Biochemist: The target is a Man1/Src1-like C-terminal domain-containing protein from Mucor.

Target sequence: MNYRYTLKINALMHDIIVELQTKRERHVKYPHVYPSAAVSATHIRSTIVNPTQLSTFEDWQCVLERLDAHPLLRKSMKEEKGDFIEYWEILI

Starting nanobody, numbered sequentially: QVQLQESGGGLVQAGGSLRLSCAASGHTGSIPVTGWFRQAPGKEREFVGAISRTGRLKSYADSVKDRFTISRDNAKNTVYLEMNNLKPEDTAVYYCAASQIFGRLPRRAEDYDYWGQGTQVTVSS

The predicted pose of the binder on its target:
Amino acid sequence: MNYRYTLKINALMHDIIVELQTKRERHVKYPHVYPSAAVSATHIRSTIVNPTQLSTFEDWQCVLERLDAHPLLRKSMKEEKGDFIEYWEILI
Amino acid sequence: QVQLQESGGGLVQAGGSLRLSCAASGHTGSIPVTGWFRQAPGKEREFVGAISRTGRLKSYADSVKDRFTISRDNAKNTVYLEMNNLKPEDTAVYYCAASQIFGRLPRRAEDYDYWGQGTQVTVSS
């Protein structure tokens, strides 16, 4: 993995963390309106990682590795229409 | 280590438009956020807006929302501030700033690590 590719993945991770922190803040401040701080992996991939068709499957796999390695993120699973969908949230 | 240079300021009549540029050089590759601030004479430096490195995330002060647009061209290491429908109260020195804070779009000047020297924008009635 070269230096410029690492910078690309880091920029995507920045945006993902901003979104997760925003969801956490809304949930903490208004829990009746925002009962969950979690964001689906489908949403993260479609809106942040893959804003155009330029992102590759490898880009998404690298993001998943970064999410799994991040010490303040929690993964959970929800069943939707017979499939299990990954959800992510930041704990602080 | 990071150098920022604003350009594009000048004199414009109320209702007019200007586009400012912020050219970045040095160790810019890991800078997650670039912001614009402004300072009118006798006032404190005021947040105008910020943009993430991807260009996907943007934040604006309420006073400029819907009139100003921040964009970036990563091939040129340049961030732009497009200012439309300018008013006399927009008169200020405009500063470009870079923050190393990860996971936020900071709005406070003390959260920005690198600053340009500023470019004057004057809006006449």

Structural biologist: Every structure and every effect on binding here is a computed prediction, not a measurement.

Biochemist: Does mutating the binder's Gly29 to Ile and Thr54 to Asn increase binding, decrease it or leave it unchanged?

Structural biologist: Predicted binding decreases sharply. Thr54 in CDR2 originally rests against the target's Ala11 and Asp15 and hydrogen-bonds to that aspartate, while Gly29 in CDR1 grazes target Leu7. The mutant has no reliable placement, so I can't separate the two effects.

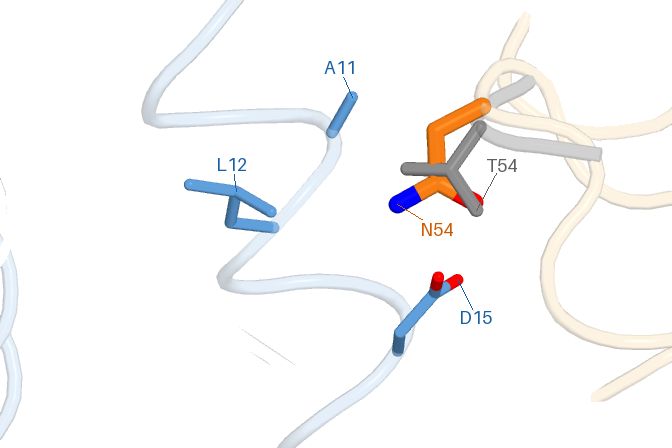
Thr54 to Asn, overlaid on the earlier pose, with the old side chain gray, the new one orange and target Ala11, Leu12 and Asp15 blue. Here and below, any dashes link polar atoms that lie close in one sampled model; the text follows the consensus of the predictions, so the two can differ.

Biochemist: Is Thr54 to Leu with Gly103 to Leu deleterious?

Structural biologist: Yes, severely, in the prediction, and no convincing complex forms. Leucine lacks the hydroxyl that suits target Asp15. Gly103 in CDR3 hydrogen-bonds through its backbone to target His14, and a side chain there might crowd that close approach.

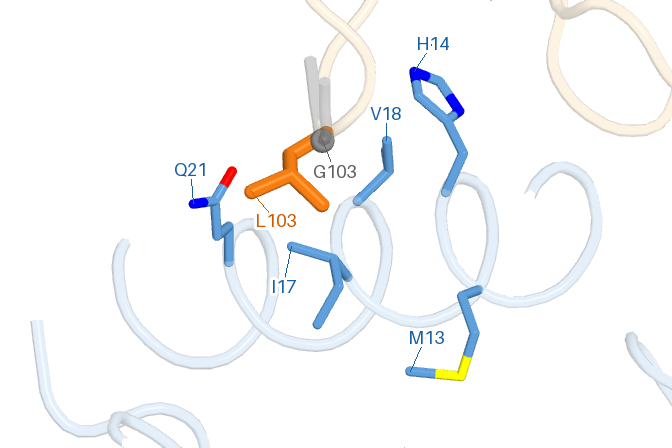
Gly103 to Leu, overlaid near target His14, Ile17 and Val18.

Biochemist: Are Leu57 to Tyr and Phe102 to Leu likely to make the binder stickier?

Structural biologist: No, it is predicted to be far less sticky, with no dependable pose. Leu57 in CDR2 lies against target Asp15 and Val18, and Phe102 in CDR3 covers target Met13, His14 and Ile17. Tyrosine may be too bulky for the first site, or leucine too small for the second.

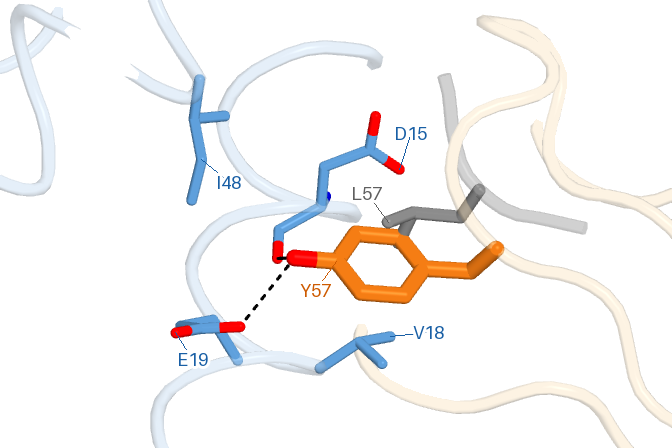
Leu57 to Tyr beside target Asp15, Val18, Glu19 and Ile48.

Biochemist: Is the mutant with Arg107 to Glu and Glu110 to Ala a poorer binder than the working design?

Structural biologist: Yes, a much poorer one by prediction, and its placement is uncertain. Neither CDR3 residue touches the target consistently beforehand, so the contacts don't explain this.

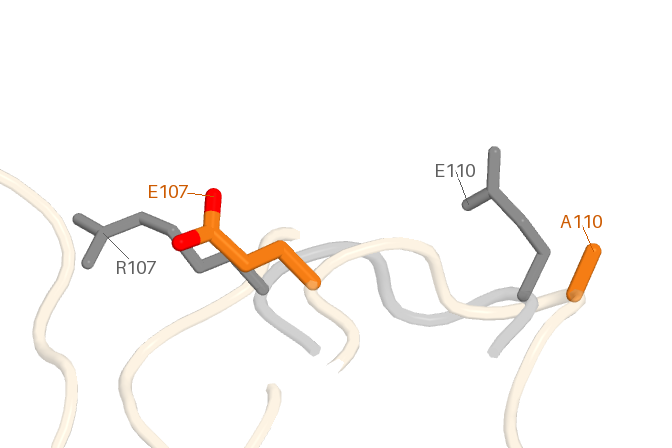
Arg107 to Glu and Glu110 to Ala, with no target residue close enough to draw.

Biochemist: How would you classify the effect of Phe102 to Lys with Gly103 to Pro?

Structural biologist: A large decrease in predicted binding, with no settled pose. Lysine brings a charge toward the target's nonpolar Met13 and Ile17. Proline restricts the backbone and removes its amide hydrogen, which could disrupt the bond to target His14.

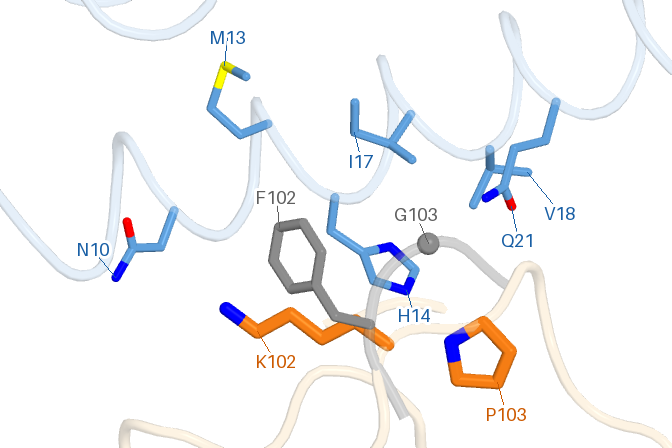
Phe102 to Lys and Gly103 to Pro, overlaid near target Met13, His14 and Ile17.

Biochemist: Does Ser30 to Glu with Arg56 to Tyr harm binding?

Structural biologist: No, the pair is predicted to help, and this becomes the working design. In CDR1, Ser30 only brushes target Leu7, whereas Glu30 lies against it and hydrogen-bonds to target Tyr3, plausibly thanks to its longer reach. In CDR2, Tyr56 gives up arginine's hydrogen bond to the backbone of target Thr47, but rests on both Thr47 and Ile48. Either mutation could supply the gain.

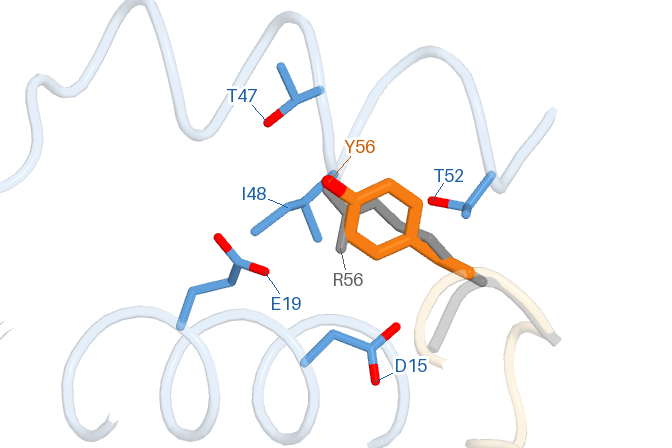
Arg56 to Tyr beside target Asp15, Glu19, Thr47 and Ile48.

Biochemist: Would Gly29 to Ser, Tyr56 to Arg and Arg104 to Leu make it stickier?

Structural biologist: No, the modelled binder is far less sticky and can't be placed reliably. It loses the ring that covers target Thr47 and Ile48. It also alters Gly29, near target Leu7, and CDR3's Arg104, whose backbone bonds to target His14, so the cause is unclear.

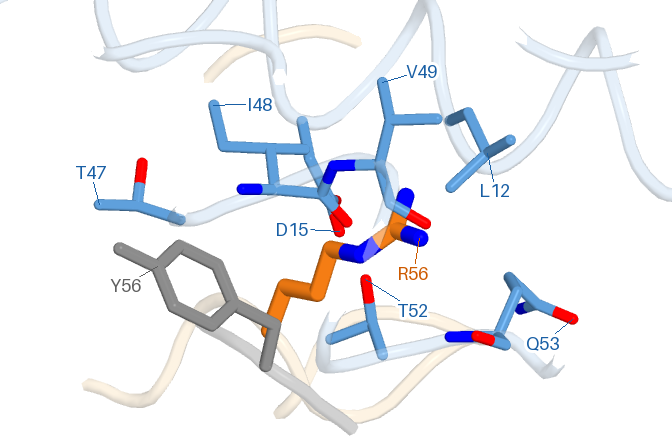
Tyr56 to Arg, overlaid near target Asp15, Thr47 and Ile48.

Biochemist: Does Thr54 to Asn with Leu57 to Val give a poorer binder?

Structural biologist: Yes, it is expected to be much poorer, with no clear docking position. Both original residues contact target Asp15, and Leu57 also reaches Val18 and Glu19. Changing them together may loosen CDR2's hold on that helix in this design.

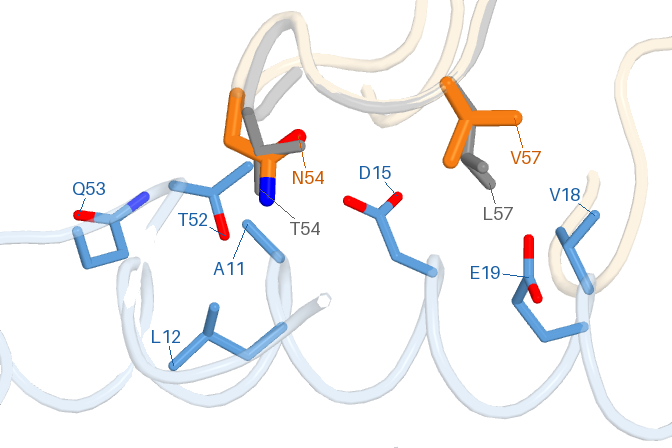
Thr54 to Asn and Leu57 to Val, overlaid near target Ala11, Asp15, Val18 and Glu19.

Biochemist: Does binding rise, fall or hold with Thr54 to Asn and Leu105 to Ile?

Structural biologist: Computed binding falls steeply, leaving no trustworthy pose. Leu105 in CDR3 only skims target His14 and Val18. Losing threonine's bond to target Asp15 might matter here, but Asn54 has never appeared alone.

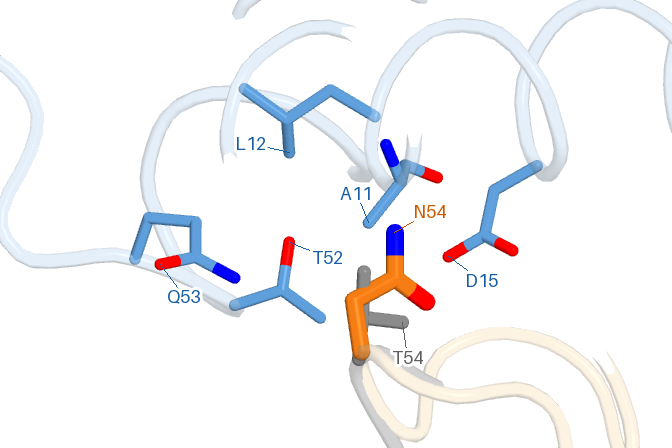
Thr54 to Asn, overlaid near target Ala11, Leu12 and Asp15.

Biochemist: Is Glu30 to Ser with Arg104 to Leu deleterious?

Structural biologist: Yes, it is predicted to be strongly deleterious, and the complex is ill defined. Serine probably can't reach target Tyr3. Arg104 bonds to target His14 through its backbone, which leucine also has, so any harm there may be indirect.

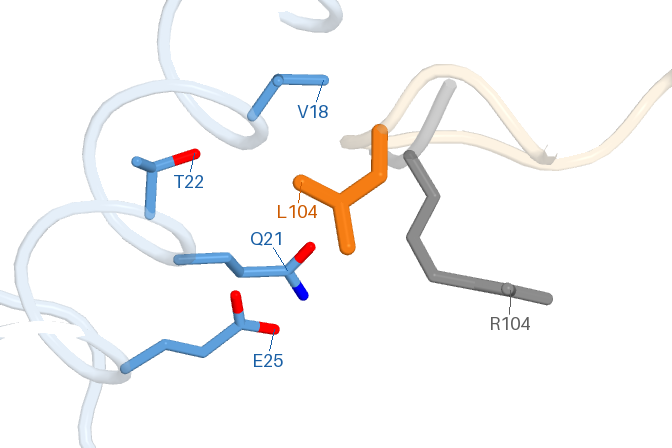
Arg104 to Leu, overlaid near target Val18, Gln21, Thr22 and Glu25.

Biochemist: Should Phe102 to Trp with Leu105 to Gly make it stickier?

Structural biologist: No, I'd expect it to be far less sticky, as no credible pose emerges. Tryptophan may not fit where phenylalanine meets target Met13 and His14, or glycine may leave CDR3 too flexible.

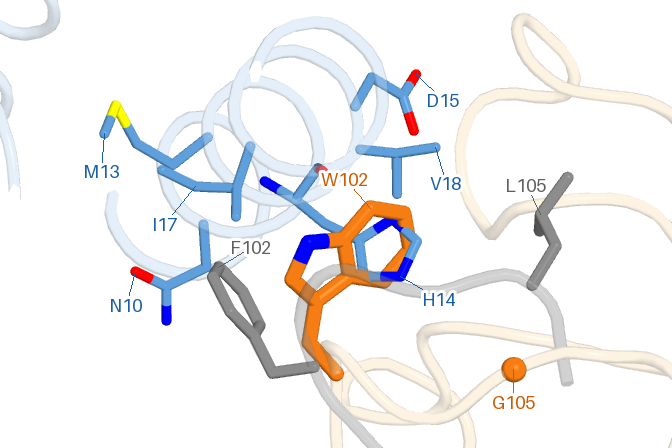
Phe102 to Trp and Leu105 to Gly, overlaid near target Met13, His14 and Val18.

Biochemist: Is the mutant with Arg53 to Leu, Leu57 to Val and Leu105 to Ile poorer than the working design?

Structural biologist: No, it is a better predicted binder, and all three mutations carry forward. Leu53 in CDR2 keeps arginine's contact with target Ala11, offering a nonpolar partner for that methyl group. The shorter Val57 retains target Asp15 and Val18 but leaves Glu19, while binder Tyr56 gains a hydrogen bond to Glu19 and contact with Asp15. Ile105 just brushes target His14, and binder Arg104 loses its backbone bond there. Val57 and Ile105 each fared badly alongside Asn54, so the accompanying mutations seem to matter.

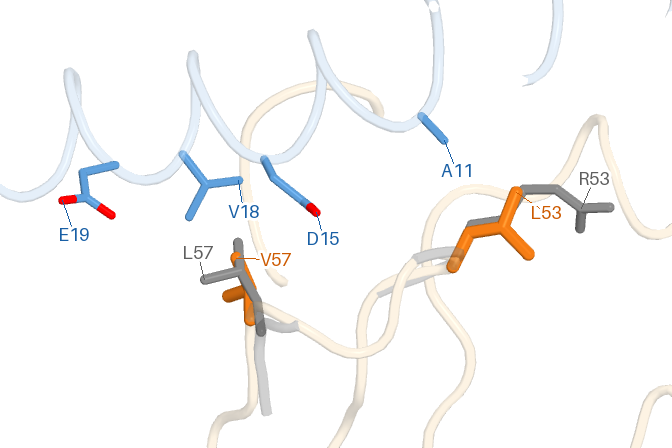
Leu57 to Val and Arg53 to Leu beside target Ala11, Asp15, Val18 and Glu19.

Biochemist: How do you classify Leu53 to Tyr with Ile101 to Asp?

Structural biologist: Predicted binding is greatly decreased, and the contacts don't show why. Tyr53 still meets target Ala11, Asp101 in CDR3 grazes target His14 as isoleucine does, and binder Arg104 even regains its bond to His14. Extra bulk at 53 or a poorly accommodated charge at 101 could be responsible.

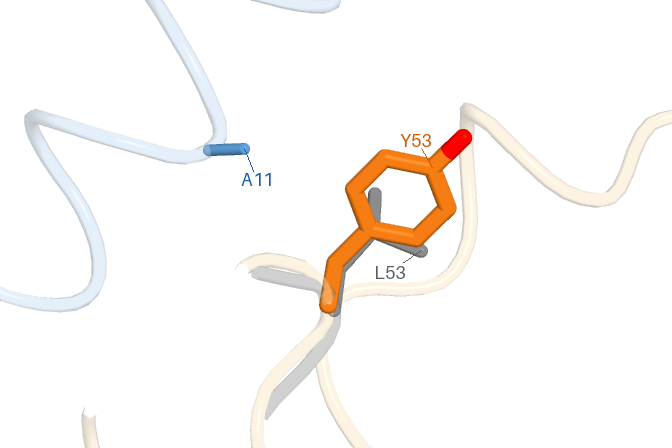
Leu53 to Tyr beside target Ala11.

Biochemist: Is Val33 to Asn with Thr54 to Asn harmful?

Structural biologist: No, it is advantageous in the prediction, and both join the working design. Val33 in CDR1 hardly reaches target His14, whereas Asn33 hydrogen-bonds to it, a polar amide suiting the imidazole. Asn54 gives up threonine's bond to target Asp15 and its packing against target Ala11, Asp15 and Thr52, making only light contacts. The new bond may outweigh those losses, or the altered neighbours at 53 and 57 may accommodate asparagine. Either way, three poor mutants containing Asn54 don't rule it out.

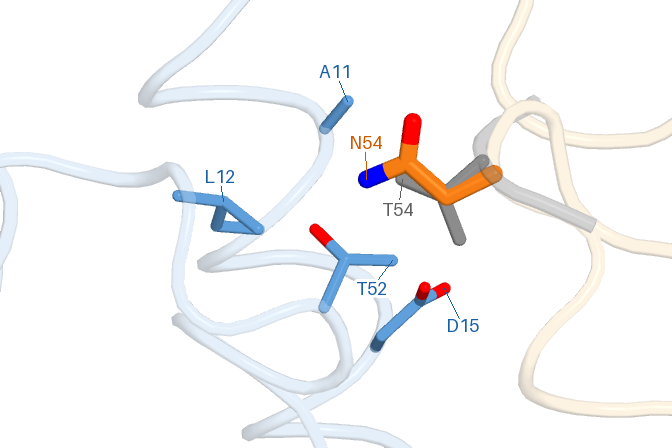
Thr54 to Asn beside target Ala11, Leu12, Asp15 and Thr52.

Biochemist: Is Ser52 to Thr with Ile101 to Pro likely to be stickier?

Structural biologist: No, it is predicted to be much less sticky, with no secure placement. Binder Ser52 in CDR2 hydrogen-bonds to target Asp15, and threonine's added methyl could misalign the hydroxyl. Alternatively, proline could distort CDR3 near target His14.

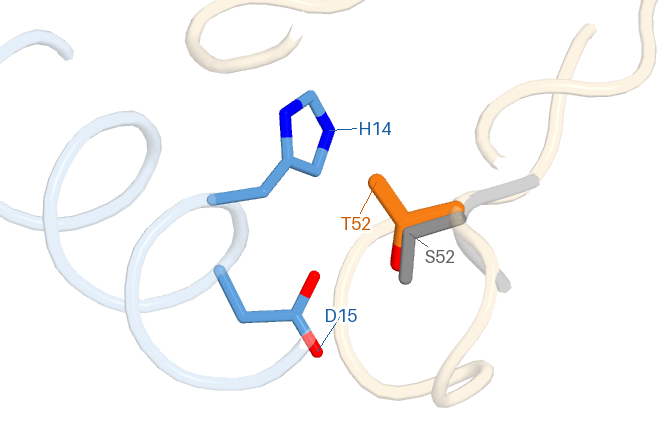
Ser52 to Thr, overlaid near target His14 and Asp15.

Biochemist: Does Tyr56 to Leu with Phe102 to Met make a poorer binder?

Structural biologist: Yes, far poorer as modelled, and the pose is unresolved. Tyr56 spans target Asp15, Glu19, Thr47 and Ile48, while Phe102 covers Met13 and His14. The replacements probably can't reproduce one or both of those broad aromatic surfaces.

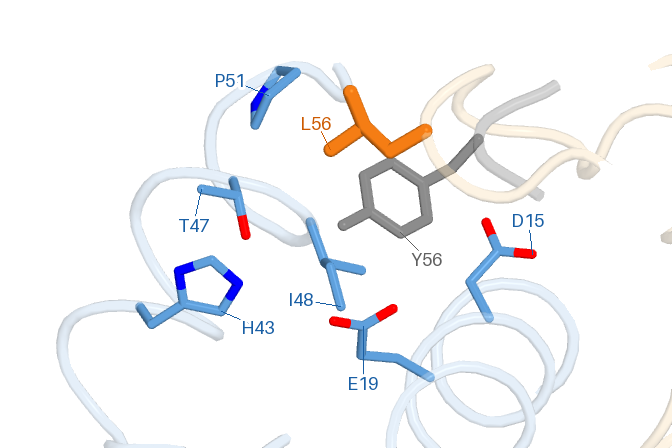
Tyr56 to Leu beside target Asp15, Glu19, Thr47 and Ile48.

Biochemist: Which design comes out best overall?

Structural biologist: The one carrying Glu30, Asn33, Leu53, Asn54, Tyr56, Val57 and Ile105. It is predicted to bind far better than the start, with a confidently modelled interface.

Its sequence is: QVQLQESGGGLVQAGGSLRLSCAASGHTGEIPNTGWFRQAPGKEREFVGAISLNGYVKSYADSVKDRFTISRDNAKNTVYLEMNNLKPEDTAVYYCAASQIFGRIPRRAEDYDYWGQGTQVTVSS

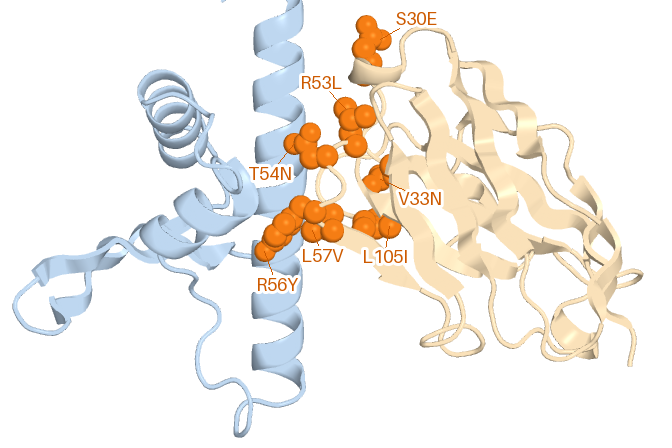
The final complex, with the target pale blue, the binder pale orange and side chains that differ from the start as orange spheres.

Biochemist: What does this target want from a binder?

Structural biologist: The predictions favor hydrogen-bond partners for the target's helical His14 and Asp15, surrounded by close packing. Binder Asn33 and the Gly103 backbone bond to His14, Pro32 rests against it, and Ser52's small polar side chain suits Asp15. Around them, the favored residues are aromatics at 56 and 102, a compact hydrophobe at 57 against target Val18, and glutamate at 30 reaching target Tyr3 and Leu7.

They disfavor mutants that replace those aromatics, Ser52 or Gly103, or that alter CDR3 at 101, 104, 107 and 110, even where direct contact is slight or absent. Every mutant combines changes, so these preferences apply to combinations, and position 54 shows that a residue found in poor mutants can still belong in a better one.